Biochemist: A phenylalanine on one of the target's strands sits amid a hydrophobic patch, with acidic residues around the rim. The target is a DUF4440 domain-containing protein from Pseudomonas, and the design is a 63-residue minibinder.

The target sequence is MTTAALNLALQARLDLLQTLWALGDAAGIVAELYTERTEITGAGNDALFQGPAALQALMTEMVEGSRGASIRIDRLRTLGECAAYTWVTWHVLPVQGEAFAMKSLFVWQLTEAGWRIVADMYAEGQINL

The starting binder is MTIREKLEVLERRLPPESRKYARAAKAAVDRNAGASEAELLRLVRRALRPIGPSAYLEFVGLR

Here is the predicted structure of the unmutated complex.
Amino acid sequence: MTTAALNLALQARLDLLQTLWALGDAAGIVAELYTERTEITGAGNDALFQGPAALQALMTEMVEGSRGASIRIDRLRTLGECAAYTWVTWHVLPVQGEAFAMKSLFVWQLTEAGWRIVADMYAEGQINL
Amino acid sequence: MTIREKLEVLERRLPPESRKYARAAKAAVDRNAGASEAELLRLVRRALRPIGPSAYLEFVGLR
Repeated sequence: MTTAALNLALQARLDLLQTLWALGDAAGIVAELYTERTEITGAGNDALFQGPAALQALMTEMVEGSRGASIRIDRLRTLGECAAYTWVTWHVLPVQGEAFAMKSLFVWQLTEAGWRIVADMYAEGQINL
Repeated sequence: MTIREKLEVLERRLPPESRKYARAAKAAVDRNAGASEAELLRLVRRALRPIGPSAYLEFVGLR
């Protein structure tokens, strides 16, 4: 798969994430974007969120506190044929207060079900390129 | 719920080591009682920043 084809495939996964987020569908986000082995943590968090229940609880908090989010891929790098990472910027629209930016490193793996995020490290702010 | 009431709920939900940030947010709100809602929310966001954006989203999502 070319880098351009991979960019389109990962963008399609993130478009689905944005759609499910706007619908408030945390369980859908977990089912469609993550795996049972996916790990998430971020700045300010001492925990590593792991497993479908923990990820669904995290995503529930995120979607219930927001009207939506959009995600821009800032950089894509392949790690062979079946893995990649992306630096992304989130623009979050909270239910109250001003919009703000988050940034993440996503690690992706190609599974039998397609591309899935297997690790996410998030922090406040954006990536200026 | 009021901003202060939401912060009291958030404080109880946070891990013990993180509760000081909800208390700081409450103190900031109390010191600025005459401020607009928008200004109070900016103060809360600033106080919660060290424990990440998910804390702020949990706070505003409380009903």

How do they meet?

Structural biologist: Every structure and binding outcome here is computed, and none is measured. That phenylalanine is target F100. The binder's fourth helix lays P53, Y56 and L57 against it, with V60 beside target G65, V95 and Q96. From the third helix, R42 pairs with target E98, and R45 and R49 with target E124. Each variant is compared with the parent sequence, meaning the best design so far.

Biochemist: Does the Y56H variant hold on to the target more tightly?

Structural biologist: Seemingly not; its predicted grip loosens. Binder Y56 rests against target P94 and F100 and hydrogen-bonds to the backbone of Q96. Histidine is shorter and more polar, so it may struggle to do both jobs, although the variant's placement is too uncertain to tell.

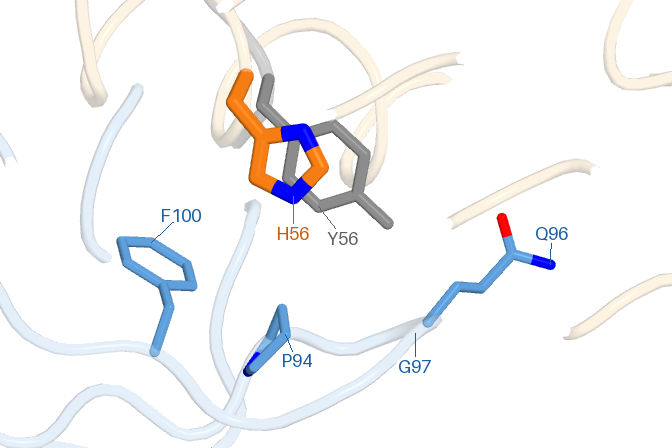
Y56H beside target P94, Q96, G97 and F100, with the old side chain gray, the new one orange and target residues blue. Dashes in these pictures mark polar contacts in a single prediction; the description keeps to bonds found in a majority of the models.

Biochemist: Can L57Q be regarded as beneficial for engaging the target?

Structural biologist: No, it is predicted to be highly detrimental. Binder L57 nestles among target M62, G65, V92, P94 and F100. Glutamine would put an amide on that greasy surface, probably with few hydrogen-bonding partners, and no reliable binding arrangement emerges.

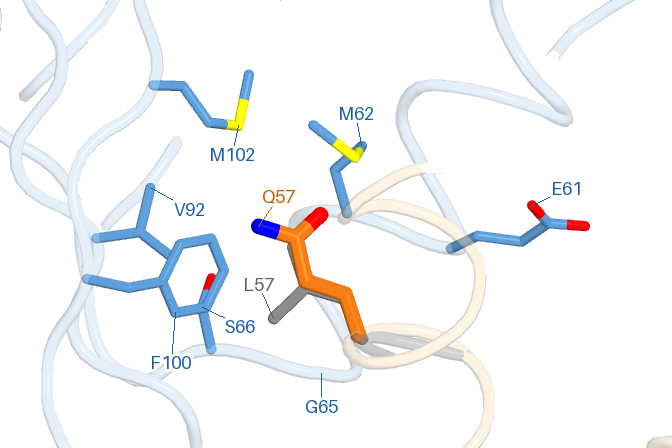
L57Q, overlaid on the parent's pose, near target M62, G65, V92 and F100.

Biochemist: What's the verdict on G61R?

Structural biologist: Neutral, with predicted binding about unchanged. Binder G61 only grazes target E64, G65 and V95, whereas arginine lies against target E61 and E64 and forms a salt bridge with the latter. Meanwhile binder Y56 loses contact with target F100. That loss, or competition from water, may offset the new charge pair.

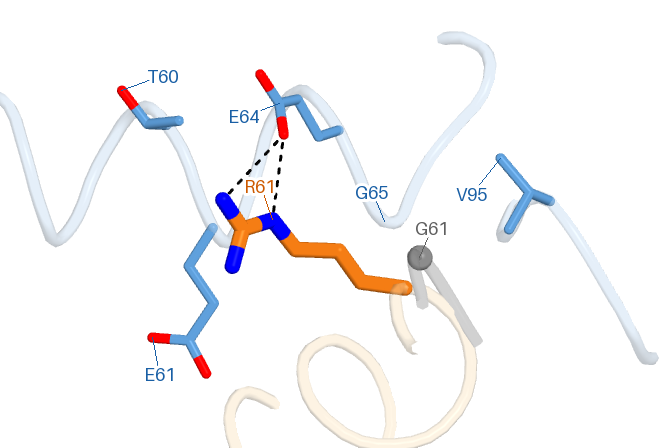
G61R near target E61, E64, G65 and V95.

Biochemist: Any binding penalty from E17Q?

Structural biologist: None is predicted, and no bonus either. Binder E17, on the second helix, sits close to the similarly charged target D46. Glutamine replaces that pairing with a hydrogen bond, which looks sensible but apparently counts for little.

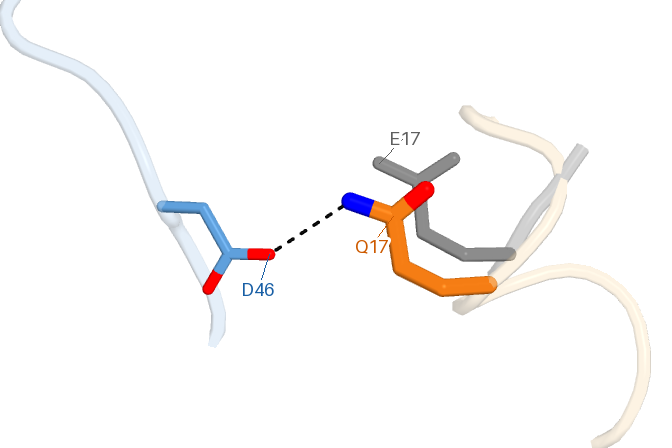
E17Q beside target D46.

Biochemist: Does E17F give a tighter hold?

Structural biologist: Seemingly not; the modelled grip stays similar. The negative charge is gone, but the ring merely brushes target G44 and D46, probably burying too little surface to matter. Binder P53 also picks up a contact with target E124, to no evident benefit.

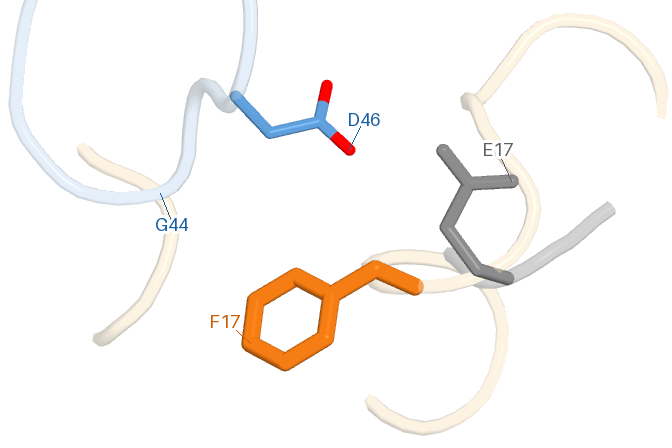
E17F near target G44 and D46.

Biochemist: Would R49D count as beneficial?

Structural biologist: No, it is expected to be very detrimental. Binder R49 leans on target E124 and forms a salt bridge with it. Aspartate would turn that attraction into repulsion, which plausibly explains why the complex no longer models convincingly.

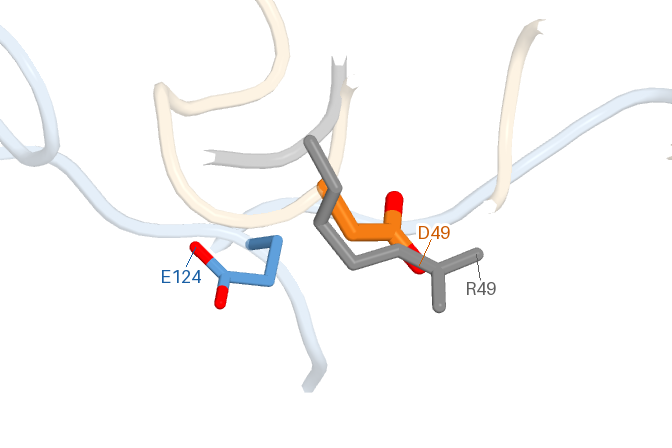
R49D next to target E124.

Biochemist: And the verdict on L57M?

Structural biologist: Unfavourable, with weaker predicted binding, though the drop is smaller than with glutamine. Methionine keeps the hydrophobic character but may fill the space by target V92, P94 and F100 less snugly than branched leucine. Its own contacts can't be assigned with confidence.

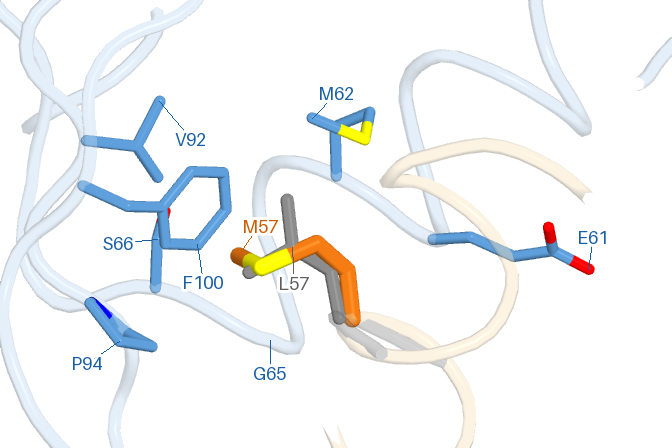
L57M among target M62, G65, V92, P94 and F100.

Biochemist: Does E17D carry a penalty?

Structural biologist: No penalty is computed, and no bonus. The shorter acid keeps the charge but has no consistent contact with the target. Since drawing back from target D46 changes so little, the original repulsion is probably mild.

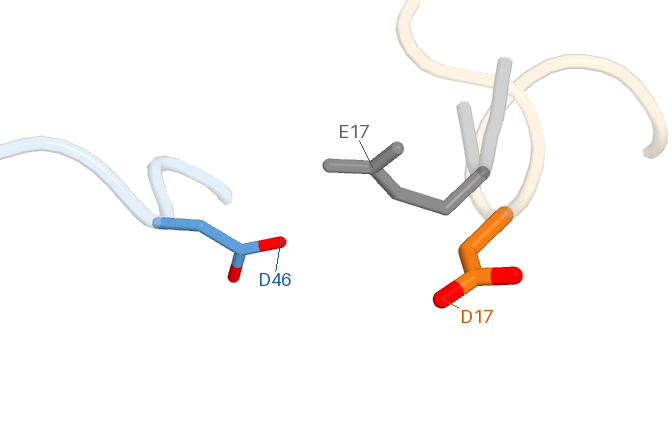
E17D with target D46.

Biochemist: Does the S54Y variant grip more tightly?

Structural biologist: Seemingly yes, by a large predicted margin. Binder S54, on the fourth helix, hardly reaches target M62 and Y122. Tyrosine settles against target L58, M62, M102 and Y122, and binder P53 gains contact with target E124. The ring likely covers hydrophobic surface that serine leaves unused. This variant becomes the parent sequence.

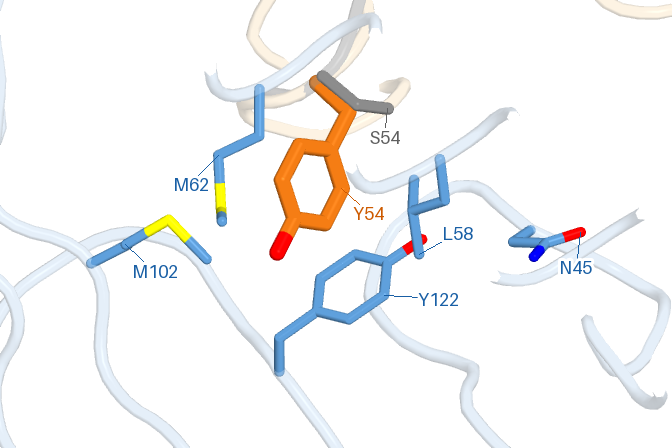
S54Y among target L58, M62, M102 and Y122.

Biochemist: Can R13K+R31A+Y54D be considered beneficial?

Structural biologist: No, the prediction is strongly detrimental, and the binder's position becomes uncertain. In the parent, binder R13 only skims target E61, and R31 makes no lasting contact. Y54D, which trades the ring for a charge beside the target's methionines, is the likeliest cause, but the three mutations aren't separated.

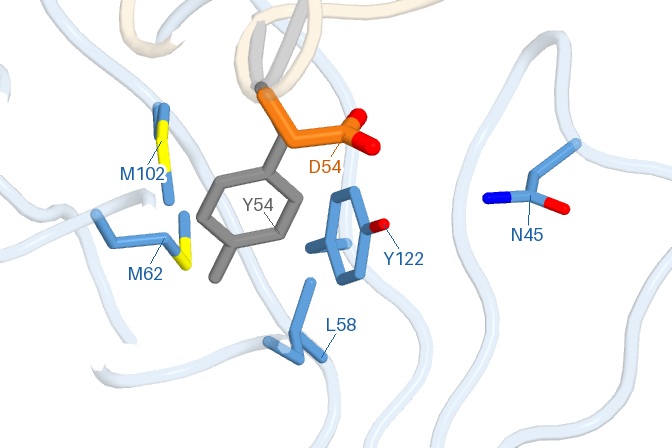
The Y54D mutation of this variant near target L58, M62, M102 and Y122.

Biochemist: What's the verdict on I51W?

Structural biologist: Unfavourable, with much weaker predicted binding. Binder I51, in the loop before the fourth helix, lightly touches target A43 and G44. Tryptophan presses against G44, and binder P50 gains a backbone-to-backbone hydrogen bond with that glycine, while binder P53 loses target E124. These contacts don't explain so large a drop; perhaps the bulky ring strains the loop.

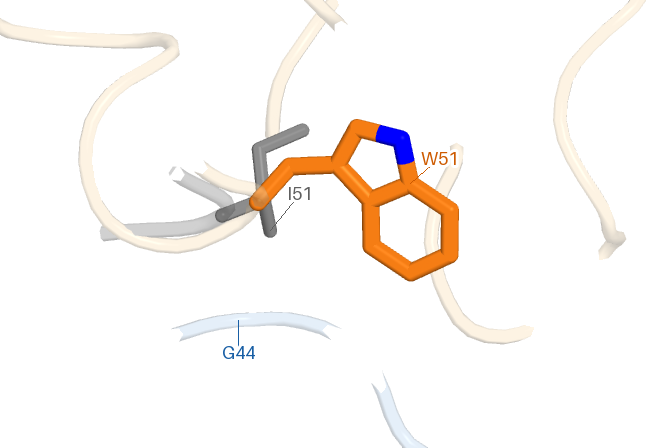
I51W beside target G44.

Biochemist: Any penalty from K6F+L57I+E58P?

Structural biologist: Yes, a heavy predicted penalty, with no dependable model of the complex. Phenylalanine can't keep binder K6's hydrogen bond to target Q96. Isoleucine reshapes the side chain facing target V92, P94 and F100. Proline, replacing binder E58 beside target E61, may distort the fourth helix. Any of these could contribute.

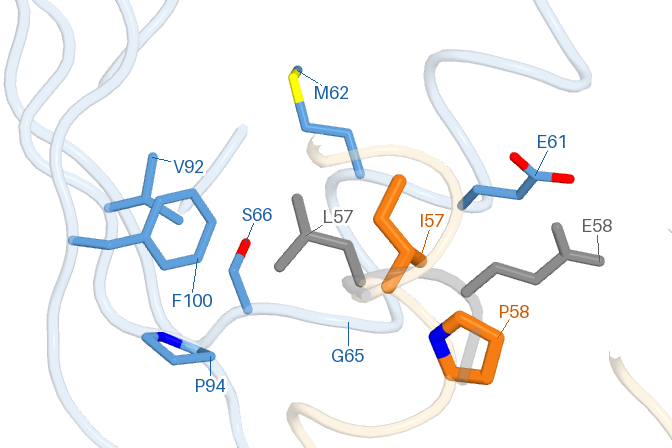
L57I+E58P from this variant, overlaid on the parent's pose, near target E61, M62, V92, P94 and F100.

Biochemist: Does R45F+G52A+L57K hold the target more tightly?

Structural biologist: Seemingly not; the predicted grip loosens sharply and the arrangement is unresolved. Binder R45 lies against target F100 and pairs with E124, and phenylalanine can't supply that charge. Alanine may crowd the loop where binder G52 skirts target A43, G44 and E124. Lysine would bring a charge into the hydrophobic seat of binder L57. The blame can't be apportioned.

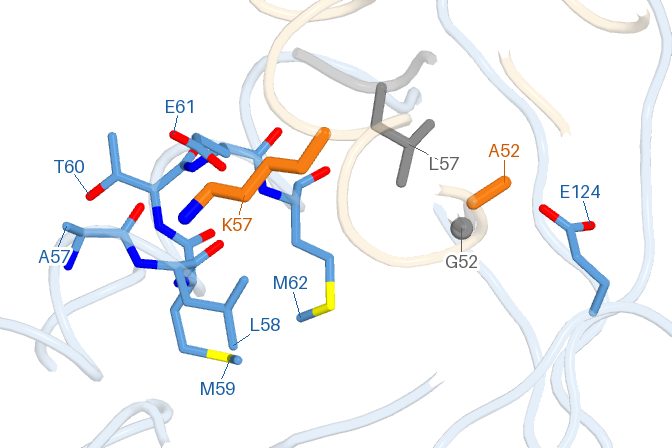
G52A+L57K from this variant, overlaid on the parent's pose, with target L58, E61, M62 and E124.

Biochemist: Is L57S beneficial for engagement?

Structural biologist: No, it is modelled as severely detrimental. In this parent, leucine covers target G65, V92, P94 and F100. Small, polar serine would presumably leave a gap there, and the binder finds no well-defined position.

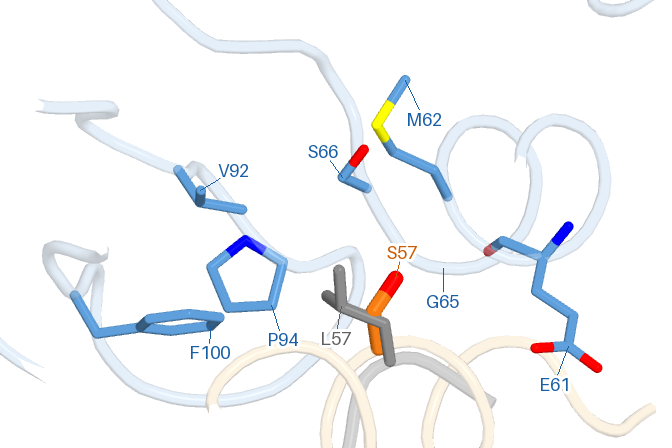
L57S, overlaid on the parent's pose, near target G65, V92, P94 and F100.

Biochemist: Your verdict on L41Q+R42H+E58D?

Structural biologist: Unfavourable, with far weaker computed binding and no trustworthy placement. Binder L41 rests on target Q96 and G97, and binder R42 forms a salt bridge with target E98. Glutamine is more polar and histidine is short and mostly uncharged, so both contacts may suffer. E58D still leaves an acid near target E61. No single mutation can be held responsible.

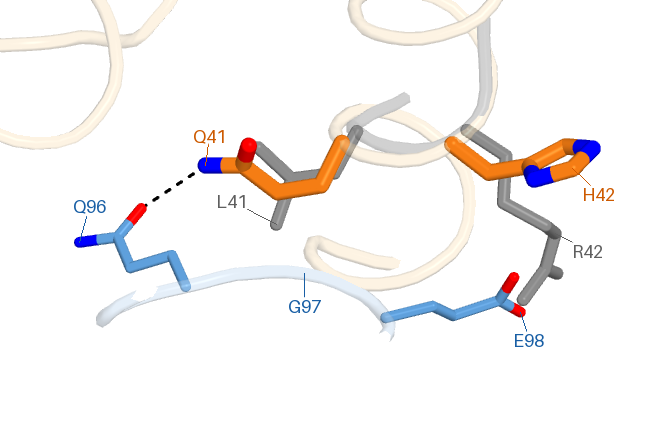
L41Q+R42H from this variant near target Q96, G97 and E98.

Biochemist: Is there a binding penalty from L57R?

Structural biologist: Yes, a large one is predicted, and the variant's contacts are uncertain. Acidic target E61 is nearby, but the leucine's actual partners, including target V92, P94 and F100, are nonpolar. A long, charged side chain probably suits them poorly.

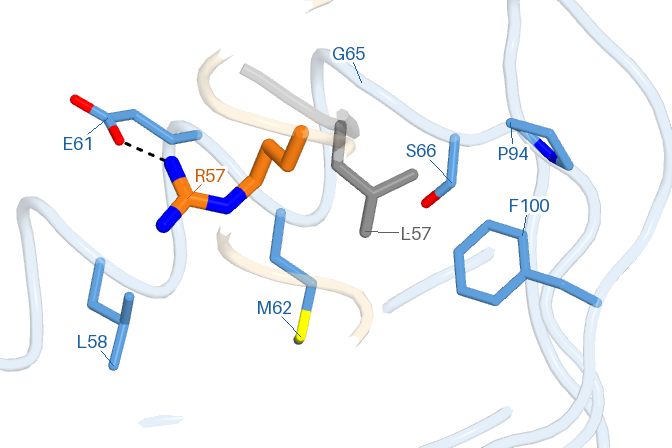
L57R near target E61, M62, G65, P94 and F100.

Biochemist: Does E17S tighten the hold?

Structural biologist: Seemingly not; the predicted grip is much the same. Serine removes the negative charge and makes only glancing contact with target D46. With glutamine, phenylalanine and aspartate also neutral, this position looks tolerant.

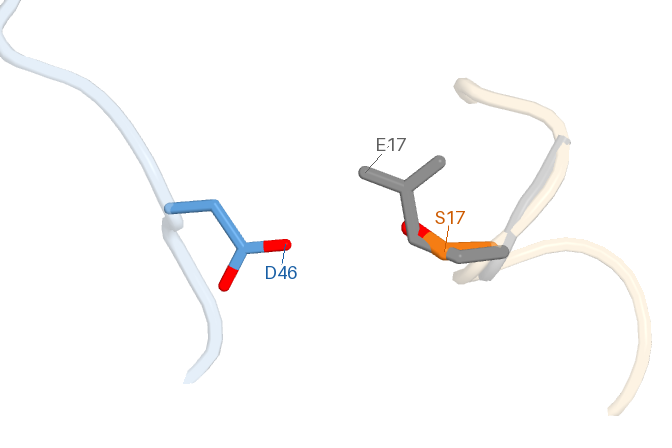
E17S beside target D46.

Biochemist: Can E17K+E58L+G61R be regarded as beneficial?

Structural biologist: Yes, it is predicted to be beneficial, and all three mutations join the parent sequence. Binder K17 forms a salt bridge with target D46. Binder L58 drops the acid that faced target E61 and lies against target E61 and M62. Binder R61 contacts target E61 and pairs with E64, while binder P53 adds target A123. Together they plausibly complement the acidic rim better. G61R alone is neutral in the starting design, and the other two aren't tested singly, so the credit goes to the set.

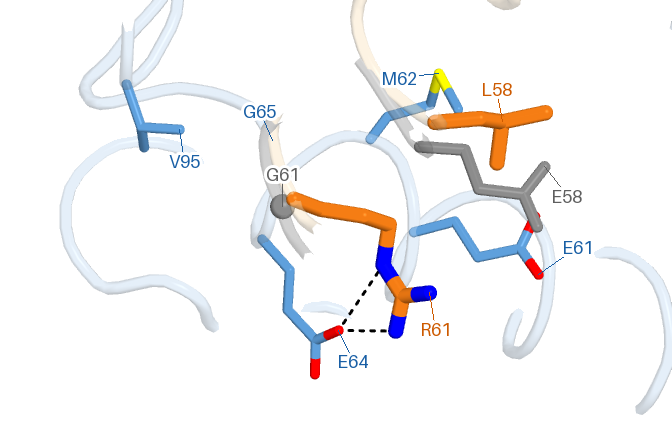
E58L+G61R from this variant near target E61, M62, E64 and G65.

Biochemist: What's the verdict on S18A+A33P+L41M?

Structural biologist: Unfavourable, with weaker predicted binding. Binder position 18 loses its faint touch on target G44, position 33 stays away from the target, and M41 keeps the leucine's contacts with target Q96 and G97. Elsewhere, binder E37 gains a hydrogen bond to target Q96, and binder P53 loses target A123. Binder Y56 shifts from target P94 to F100 and gives up its hydrogen bond to the Q96 backbone. That rearrangement may be the cost, though which mutation drives it is unclear.

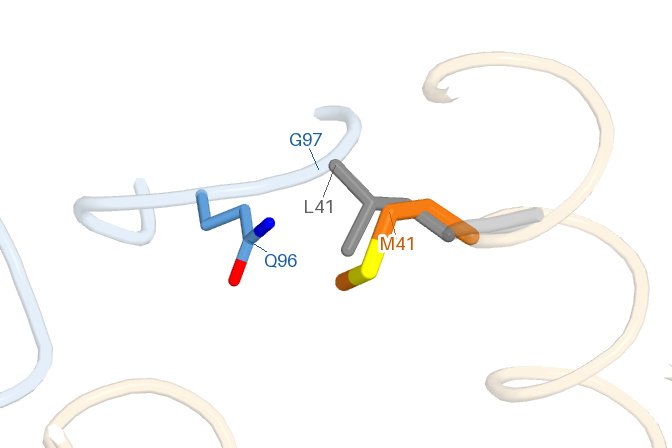
The L41M mutation of this variant beside target Q96 and G97.

Biochemist: Which design comes out best overall?

Structural biologist: The one carrying E17K+S54Y+E58L+G61R. It is predicted to bind far better than the starting design, and its interface is modelled with confidence.

Its sequence is MTIREKLEVLERRLPPKSRKYARAAKAAVDRNAGASEAELLRLVRRALRPIGPYAYLLFVRLR

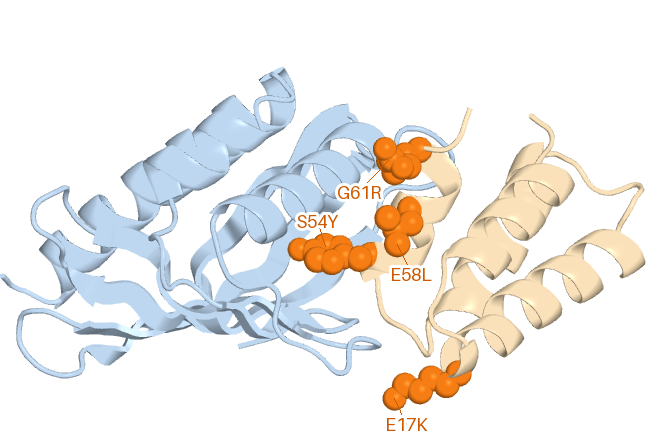
The final complex, with the target pale blue, the binder pale orange and side chains that differ from the start as orange spheres.

Biochemist: So what does this target want from a binder?

Structural biologist: The predictions favor a hydrophobic face on the binder's fourth helix. Keep leucine at 57, against target V92, P94 and F100: polar and charged replacements fare very badly, and even methionine falls short. Put a large aromatic at 54, where tyrosine covers target L58, M62, M102 and Y122 and gives the only gain traceable to one mutation. Binder Y56, whose ring meets target P94 and whose hydrogen bond reaches the Q96 backbone, is preferred over histidine. Binder P53 and V60 complete this face, though neither is varied.

Around it, the predictions favor positive charge facing the target's acids. The evidence is clearest for binder R49 at target E124, while R42 and R45 are changed only alongside other residues. Binder K17, L58 and R61 help as a group, although position 17 accepts varied side chains and an extra salt bridge doesn't guarantee a gain. Avoid an acid at binder position 49, tryptophan in the loop at 51, and anything small, polar or charged at 57.